# Designing an antibody against an AlpA family phage regulatory protein

The target is an AlpA family phage regulatory protein from Paracoccaceae.

Target sequence: MGENPTFLNTEQVLKIIGIDFNTLWRWRKAGTFPTPIRISRKTLRWREDEILAWMESHRVQEGAAR

Starting Fv, with heavy (HC) and light (LC) chains each numbered sequentially: VH: EVQLQQSGAELVRPGASVKLSCTASGFTIRNHYMHWVKQRPEQGLEWIGRISISRGKIRYAPKFQDKATITADTSSNTAYLQLSSLTSEDTAVYYCTRGMPVSVHTLEYWGQGTTLTVSS VL: DIQMTQTTSSLSASLGDRVTISCRASQDIFNYLNWYQQKPDGTVKLLIYYASRLQSGVPSRFSGSGSGTDYSLTISNLEQEDIATYFCQQSFFNHPTFGGGTKLEIK

This is the structural model for those sequences.
């Protein structure tokens, strides 16, 4: 049985990432941020695992090149 | 350029264990999800599991929970797949892949594959 | 388990043709549908993700479409290098699953 992913709403994403709504909107338009699922006209959900993985991919690497 | 270099073909006997390796270049595996996929002609492609080193999380497909062990070594930038209690059902090509950061189950880059043959 | 079905297992076409490969999910996967190309030598590449987004470096003659449970891959202006097996894959659930593949041959 495939497990359903854990979802976050917009406020939870803003809190986890530490940004404001306008910044999130710009990142979505640029295509550089995980794509949400639209549940209804005004309701968006993000996968938690994608938000966390996106953050990890931007981890600064100290002391080593690259 | 991102590359995933897998270890060479293996010929093993039933009941044995084998450990396949996948060495990454052009990125550090610590920052990404690494996945393993099994391919048999009659069964197609089957996802085995994934590892996130930075979060200390490993997930397996239920079918592989008692068959496969996924590990990684950041110092050598290498992911491993160990398969235990080998049977003829384990004869397959095994691929390592890197998950896409914006879609963790999208398999962005693939290694060349390692052929495992289990024969009595 | 989410079943991914590619009802066409083999397809023959001529150079320059436009071909469409279909994929159906057993339930809604919310456009989390990827397409992979496996060449005869075993080399695998990601072509399309999120149903319709073209991966970097993939020729624009490849395109994806669909939603809900029904998805397709279209290859326009078929070239010799497009001889391959094409797999769809759902990436929505935590246990991703693949279609059975569609082998494309050139006449």
């Amino acid at each position: 049985m495939g497990e359903n992913p854990t979802f976050l709403n917009t406020e939870q994403v803003l809190k986890i990432i530490g940004i404001d709504f306008n910044t999130l909107w710009r990142w979505r338009k640029a295509g550089t941020f995980p794509t949400p699922i639209r549940i209804s006209r005004k309701t968006l959900r993000w996968r938690e695992d994608e938000i966390l993985a996106w953050m990890e991919s931007h981890r600064v690497q100290e002391g080593a090149a690259r | 350029e991102v590359q995933l270099q897998q270890s060479g073909a293996e010929l093993v006997r039933p009941g044995a264990s084998v450990k396949l390796s996948c060495t990454a270049s052009g990125f550090t595996i610590r920052n990404h999800y690494m996945h393993w996929v099994k391919q048999r002609p009659e069964q197609g492609l089957e996802w085995i599991g994934r590892i996130s080193i930075s979060r200390g999380k490993i997930r397996y497909a239920p079918k592989f929970q008692d068959k496969a062990t996924i590990t990684a070594d950041t110092s050598s930038n290498t992911a491993y797949l160990q398969l235990s209690s080998l049977t003829s059902e384990d004869t397959a090509v095994y691929y390592c892949t890197r998950g896409m950061p914006v879609s963790v189950h999208t398999l962005e880059y693939w290694g060349q594959g390692t052929t495992l043959t289990v024969s009595s | 388990d989410i079943q991914m079905t590619q009802t066409t297992s083999s397809l023959s076409a001529s150079l320059g043709d436009r071909v469409t490969i279909s994929c159906r999910a057993s339930q809604d996967i919310f456009n989390y549908l990827n397409w992979y190309q496996q060449k005869p030598d075993g080399t695998v590449k990601l072509l399309i993700y999120y149903a319709s987004r073209l991966q970097s470096g993939v020729p624009s003659r490849f395109s994806g479409s669909g939603s809900g449970t029904d998805y397709s891959l279209t290859i326009s202006n078929l070239e010799q290098e497009d001889i391959a097996t094409y797999f769809c894959q759902q990436s929505f659930f935590n246990h991703p699953t693949f279609g059975g593949g569609t082998k494309l041959e050139i006449k």

Every structure and binding outcome here is computed, not measured.

## The HC loops and the target's helical face

Q: The starting design has no reliable pose, so its contacts are unknown. Does swapping HC valine 104 to tyrosine and LC tyrosine 32 to serine make it less effective?

A: No, it is predicted to be more effective and becomes the parent, the best design so far. HC Tyr104 hydrogen-bonds to target Asp49 and packs against target Asp49, Glu50 and Ala53, while LC Ser32 makes no lasting contact. The larger ring may supply an anchor.

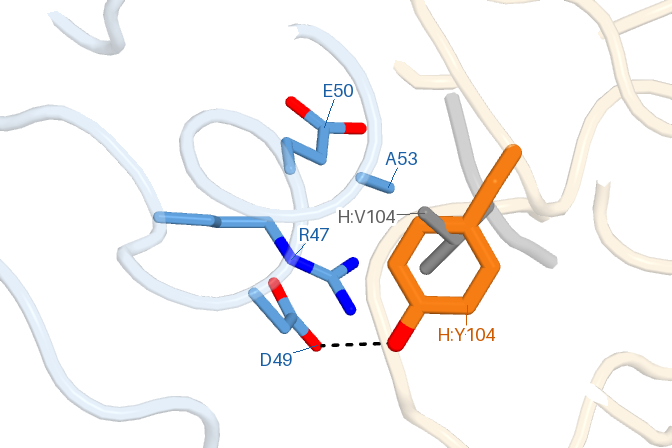
HC valine 104 to tyrosine near target Asp49, Glu50 and Ala53, with old side chains gray, new ones orange and target residues blue. The close-ups each come from a single predicted structure, whose polar contacts are dashed; the text follows the consensus of the predictions, so the two can differ.

Q: This mutant changes HC asparagine 31 to phenylalanine, HC arginine 55 to lysine, HC histidine 105 to serine and LC asparagine 94 to lysine. In order, the old residues graze target Glu56, Ser57 and Arg59, pack on target Leu52 and Glu56, brush target Arg47, and hydrogen-bond to it. Does it retain less affinity?

A: No, predicted affinity is similar, and the parent stays. HC Phe31 packs on target Glu56, Arg59 and Gln61, and HC Lys55 keeps arginine's contacts. Added packing may offset the lost LC Asn94 hydrogen bond.

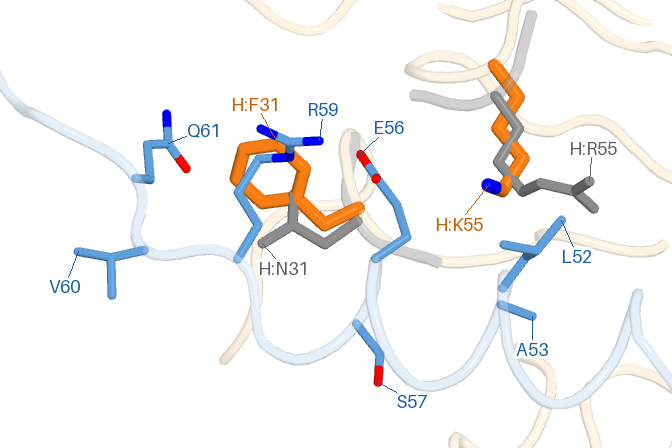
HC asparagine 31 to phenylalanine and arginine 55 to lysine near target Leu52, Glu56 and Gln61.

Q: HC Met100 makes no steady contact, and HC His105 grazes target Arg47. Is a mutant with methionine 100 to leucine and histidine 105 to tyrosine the better binder?

A: No, it is predicted worse. No dependable pose remains to explain why.

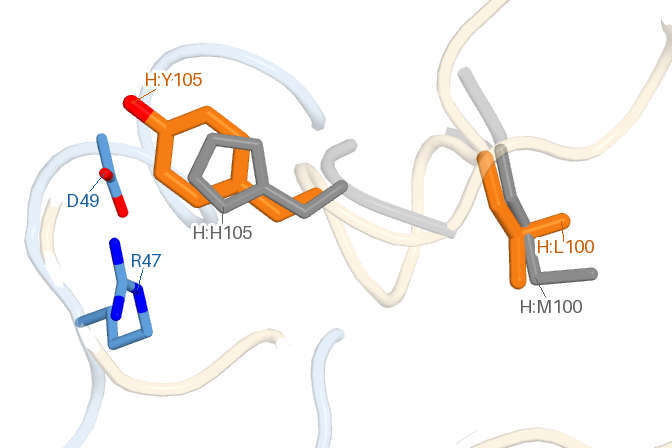
HC histidine 105 to tyrosine and methionine 100 to leucine near target Arg47 and Asp49.

Q: Take HC tyrosine 33 to methionine, HC serine 54 to threonine, HC valine 102 to phenylalanine and LC phenylalanine 30 to leucine. The originals respectively touch target Ala53, Glu56 (with a hydrogen bond), Thr32 plus Phe33, and Ile37. Does complementarity improve?

A: No, predicted binding worsens greatly and the pose becomes uncertain. Four contacts change together, so no single swap can be blamed.

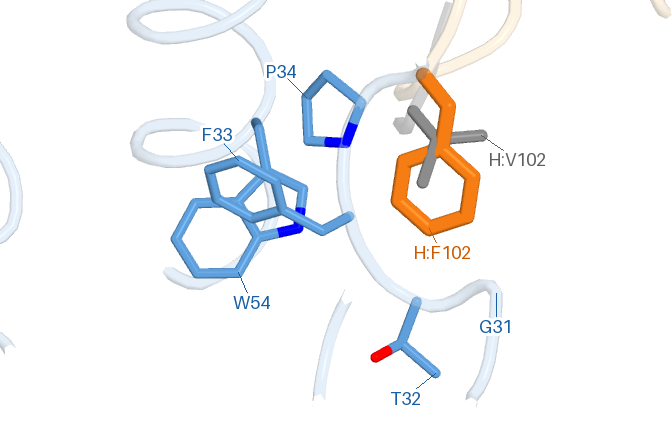
HC valine 102 to phenylalanine near target Thr32 and Phe33.

Q: HC methionine 100 to leucine and histidine 105 to tyrosine return, alongside HC tyrosine 33 to phenylalanine and valine 102 to threonine. The latter sites touch target Ala53 and target Thr32 and Phe33, respectively. Is this mutant less effective?

A: No, it is predicted far more effective and becomes the parent. The pose shifts. HC Tyr105 packs on target Arg47 and hydrogen-bonds to target Asp49, which loses HC Tyr104 but gains packing from HC Phe33 and a salt bridge from HC Arg50. HC Thr102 forms a backbone hydrogen bond with target Thr35, while HC Leu100 makes no steady contact. The repeated pair fared worse alone, so any benefit from it seems to depend on its companions.

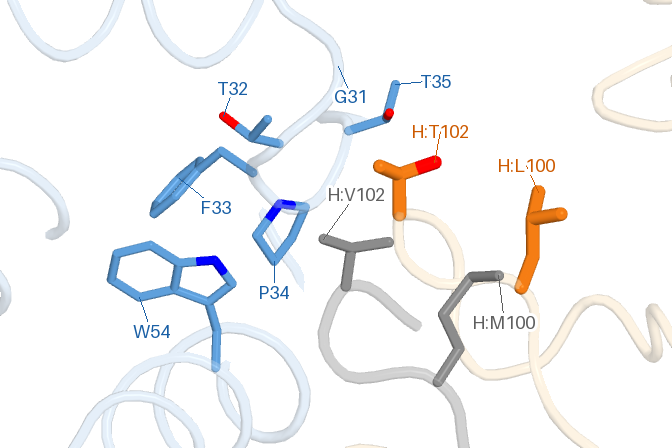
HC valine 102 to threonine and methionine 100 to leucine near target Phe33 and Thr35.

## The target's strand and neighboring helix

Q: HC Arg50 pairs with target Asp49, and LC Phe30 rests on target Ile39. Does swapping HC arginine 50 to threonine and LC phenylalanine 30 to leucine reduce affinity?

A: Yes, predicted affinity falls sharply, with no credible pose. Losing the positive charge, the ring or both could be responsible.

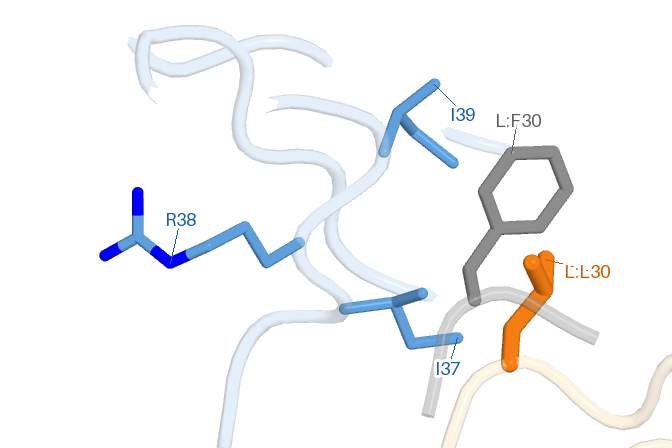
LC phenylalanine 30 to leucine near target Ile37 and Ile39.

Q: LC Ser32 skims target Ile37, and LC Tyr50 hydrogen-bonds to the target Arg38 backbone. Do serine 32 to glycine and tyrosine 50 to histidine give a better binder?

A: No, it is predicted far worse and has no settled pose. Glycine might loosen its loop, but the contacts leave the cause open.

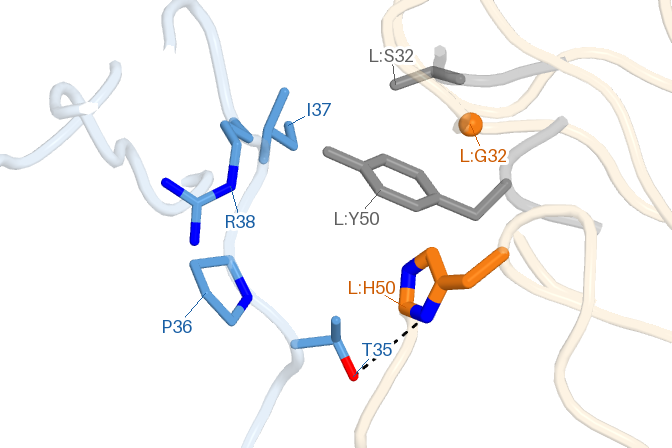
LC tyrosine 50 to histidine and serine 32 to glycine near target Ile37 and Arg38.

Q: Consider HC arginine 30 to glutamine, HC asparagine 31 to leucine, HC arginine 55 to phenylalanine and LC arginine 53 to asparagine. In order, the originals contact target Gln61 and the Glu56 backbone; Ser57; Leu52, Ala53 and Glu56; and, faintly, Thr35. Does the fit improve?

A: No, predicted binding is about unchanged, and the parent stays. HC Gln30 and LC Asn53 lose contact, HC Leu31 keeps target Ser57, and HC Phe55 covers target Asp49, Leu52 and Ala53. Nonpolar packing may balance the losses.

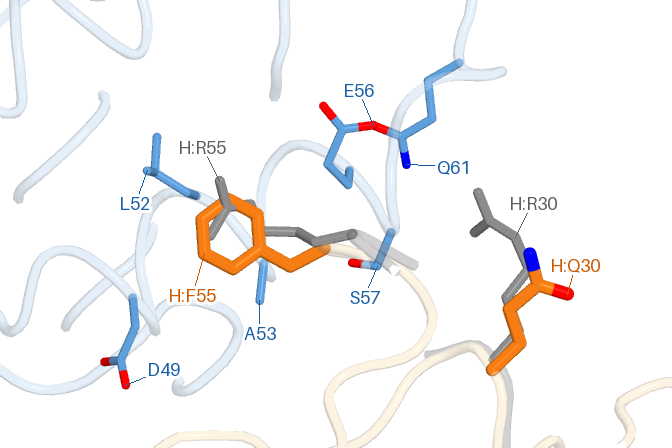
HC arginine 55 to phenylalanine and arginine 30 to glutamine near target Leu52, Ala53 and Glu56.

## HC CDR3 and LC CDR2

Q: HC Arg30 reaches target Glu56 and Gln61, while HC Tyr104 packs on target Glu50 and Ala53. Do arginine 30 to threonine and tyrosine 104 to serine make the binder less effective?

A: Yes, it is predicted less effective. HC Thr30 loses contact, and HC Ser104 adds a hydrogen bond to target Glu50 but leaves target Ala53. That bond apparently cannot repay the lost contacts.

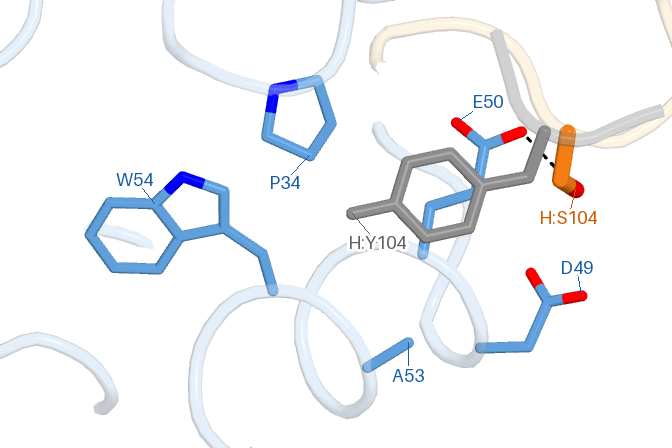
HC tyrosine 104 to serine near target Glu50 and Ala53.

Q: Beside HC Tyr104, HC Tyr105 engages target Arg47 and Asp49. Does reverting tyrosine 104 to valine and tyrosine 105 to histidine cost affinity?

A: Yes, the mutant is predicted to retain far less. HC Val104 keeps target Glu50 but loses target Ala53, and HC His105 only grazes target Arg47. The smaller side chains probably cannot span this surface.

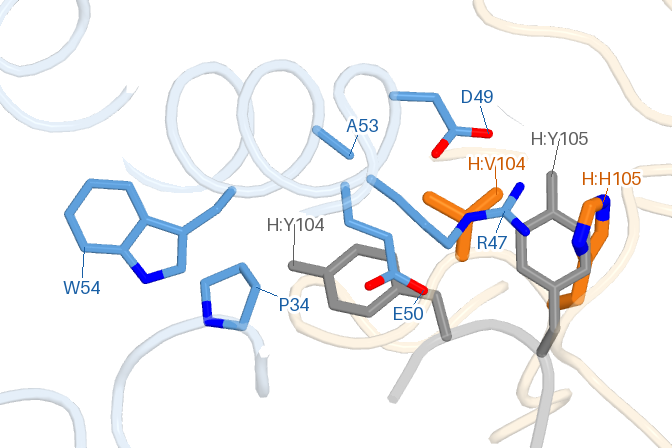
HC tyrosine 104 to valine and tyrosine 105 to histidine near target Arg47, Asp49 and Ala53.

Q: LC Tyr50 bonds to the target Arg38 backbone, and LC Pro96 has no steady contact. Do tyrosine 50 to serine and proline 96 to leucine give a better binder?

A: Yes, it is predicted better and becomes the parent. Neither new residue holds a target contact, so the gain is unexplained, though the tyrosine's hydrogen bond appears dispensable.

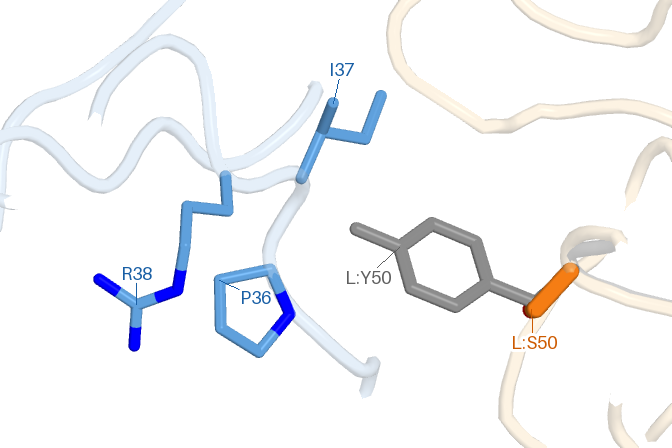
LC tyrosine 50 to serine near target Arg38.

## The helix edge and LC CDR3

Q: HC Phe33 packs on target Asp49 and Ala53, and HC Arg55 on target Leu52, Ala53 and Glu56. Do phenylalanine 33 to aspartate and arginine 55 to lysine improve complementarity?

A: No, predicted binding worsens greatly, leaving no trustworthy pose. An earlier mutant tolerated HC Lys55, so the likelier cause is an acid replacing a ring beside target Asp49.

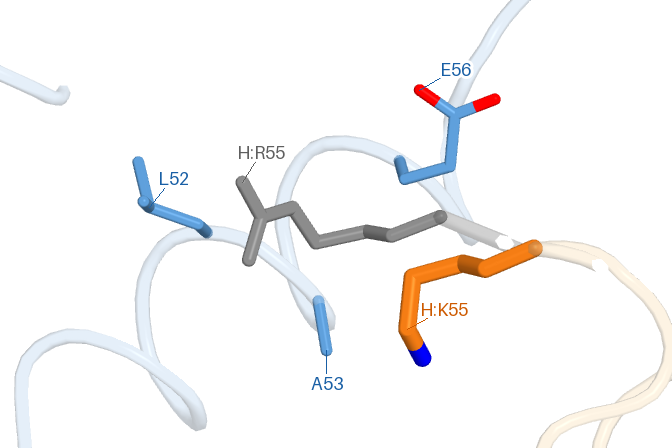
HC arginine 55 to lysine near target Leu52, Ala53 and Glu56.

Q: Next come HC arginine 30 to isoleucine, HC asparagine 31 to glycine, HC phenylalanine 33 to glutamine and LC phenylalanine 93 to isoleucine. The originals respectively meet target Glu56 (now by a salt bridge), Ser57, Asp49 plus Ala53, and Glu3 plus Asn4. Is the mutant less effective?

A: Yes, far less by prediction. All four replacements make only glancing contact, and HC Arg50 loses its bridge to target Asp49. The losses probably accumulate.

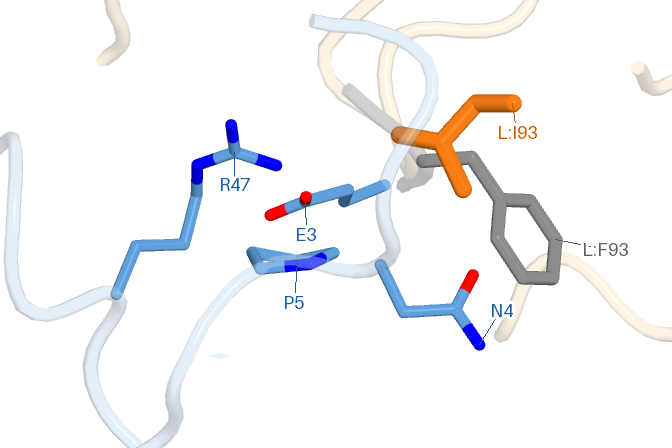
LC phenylalanine 93 to isoleucine near target Glu3 and Asn4.

Q: HC Arg30 pairs with target Glu56, and LC Phe93 lies on target Glu3 and Asn4. Do HC arginine 30 to asparagine and LC phenylalanine 93 to asparagine lower affinity?

A: Yes, predicted affinity drops. HC Asn30 loses contact, and HC Arg59 loses its bridge to target Asp49. The backbone of LC Asn93 bonds to target Arg47, seemingly too little compensation.

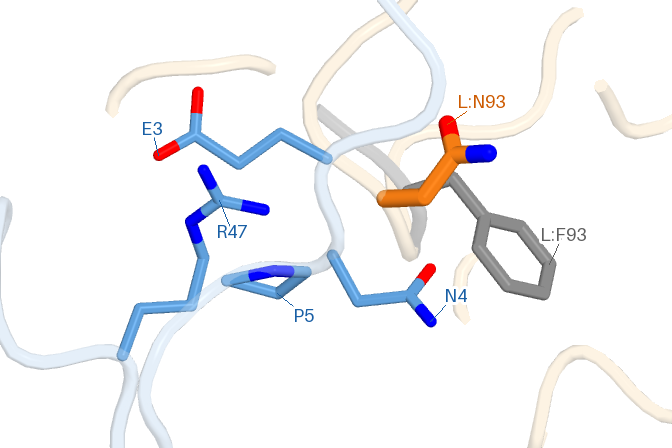
LC phenylalanine 93 to asparagine near target Glu3, Asn4 and Arg47.

Q: HC Ser54 hydrogen-bonds to the target Ala53 backbone and packs on target Glu56, while LC Ser91 brushes target Arg47. Do HC serine 54 to glutamate and LC serine 91 to glycine give a better binder?

A: No, it is predicted far worse. LC Gly91 still brushes target Arg47, but HC Glu54 loses the hydrogen bond and likely repels target Glu56. The HC Arg30 salt bridge also disappears.

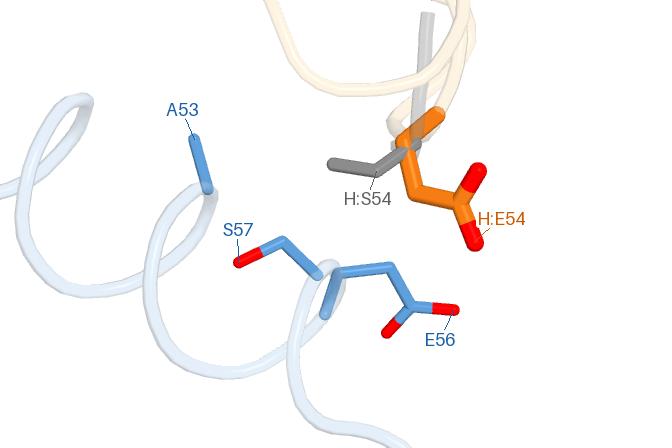
HC serine 54 to glutamate near target Ala53 and Glu56.

Q: HC Ser54 touches target Ala53 and Glu56, and LC Phe92 packs on target Phe7, Ile37 and Ile39. Do HC serine 54 to threonine and LC phenylalanine 92 to histidine improve the fit?

A: No, predicted binding worsens. HC Thr54 touches target Glu56 and Ser57 but lacks serine's hydrogen bond, and LC His92 leaves both isoleucines. A smaller, polar ring probably suits this greasy patch less, though either swap could contribute.

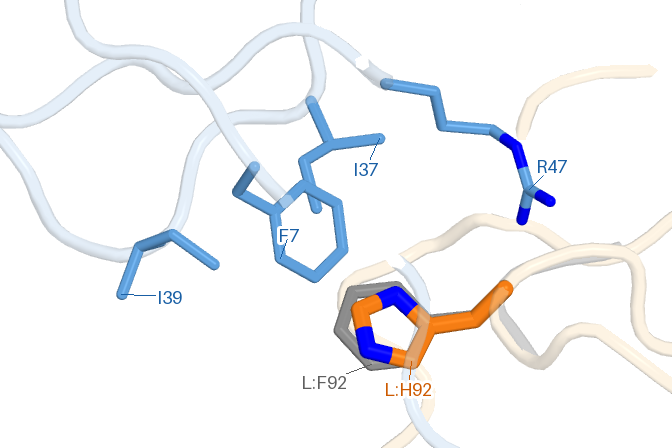
LC phenylalanine 92 to histidine near target Phe7, Ile37 and Ile39.

## The whole interface

The best design is the last parent, predicted to bind far better than the start and in a well-defined pose. It carries HC Phe33, Leu100, Thr102, Tyr104 and Tyr105, with LC Ser32, Ser50 and Leu96.

Final sequence: VH: EVQLQQSGAELVRPGASVKLSCTASGFTIRNHFMHWVKQRPEQGLEWIGRISISRGKIRYAPKFQDKATITADTSSNTAYLQLSSLTSEDTAVYYCTRGLPTSYYTLEYWGQGTTLTVSS VL: DIQMTQTTSSLSASLGDRVTISCRASQDIFNSLNWYQQKPDGTVKLLIYSASRLQSGVPSRFSGSGSGTDYSLTISNLEQEDIATYFCQQSFFNHLTFGGGTKLEIK

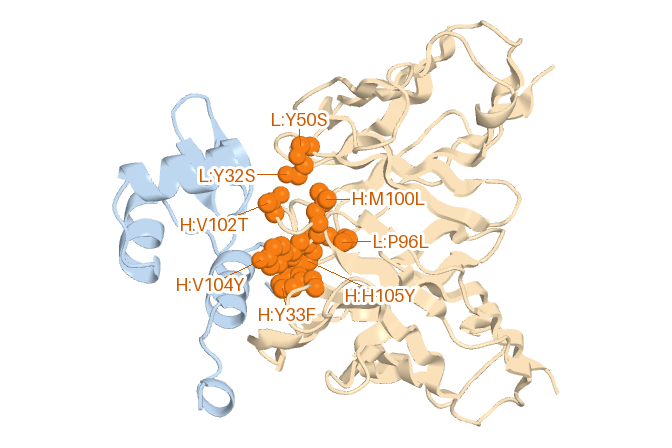
The final complex, with the target pale blue, the binder pale orange and side chains changed from the start as orange spheres.

The predictions favor aromatic rings at HC 33, 104 and 105 over the target's Arg47 to Ala53 stretch, with HC Arg50 and Arg59 pairing with target Asp49. Near target Glu56, they favor a small hydrogen-bond donor at HC 54 and arginine at HC 30, although one mutant manages without that arginine. HC 31 and 55 appear more tolerant. HC Thr102 supplies a backbone bond to target Thr35.

LC Phe30 and Phe92 cover the target's nonpolar patch of Phe7, Ile37 and Ile39, while LC Phe93 and Asn94 hold its N-terminal loop through packing and hydrogen bonds. Because swaps come in groups, individual preferences remain inferences. Overall, the predictions argue against placing acids beside target Asp49 or Glu56, and against trading these packed rings for smaller or more polar side chains.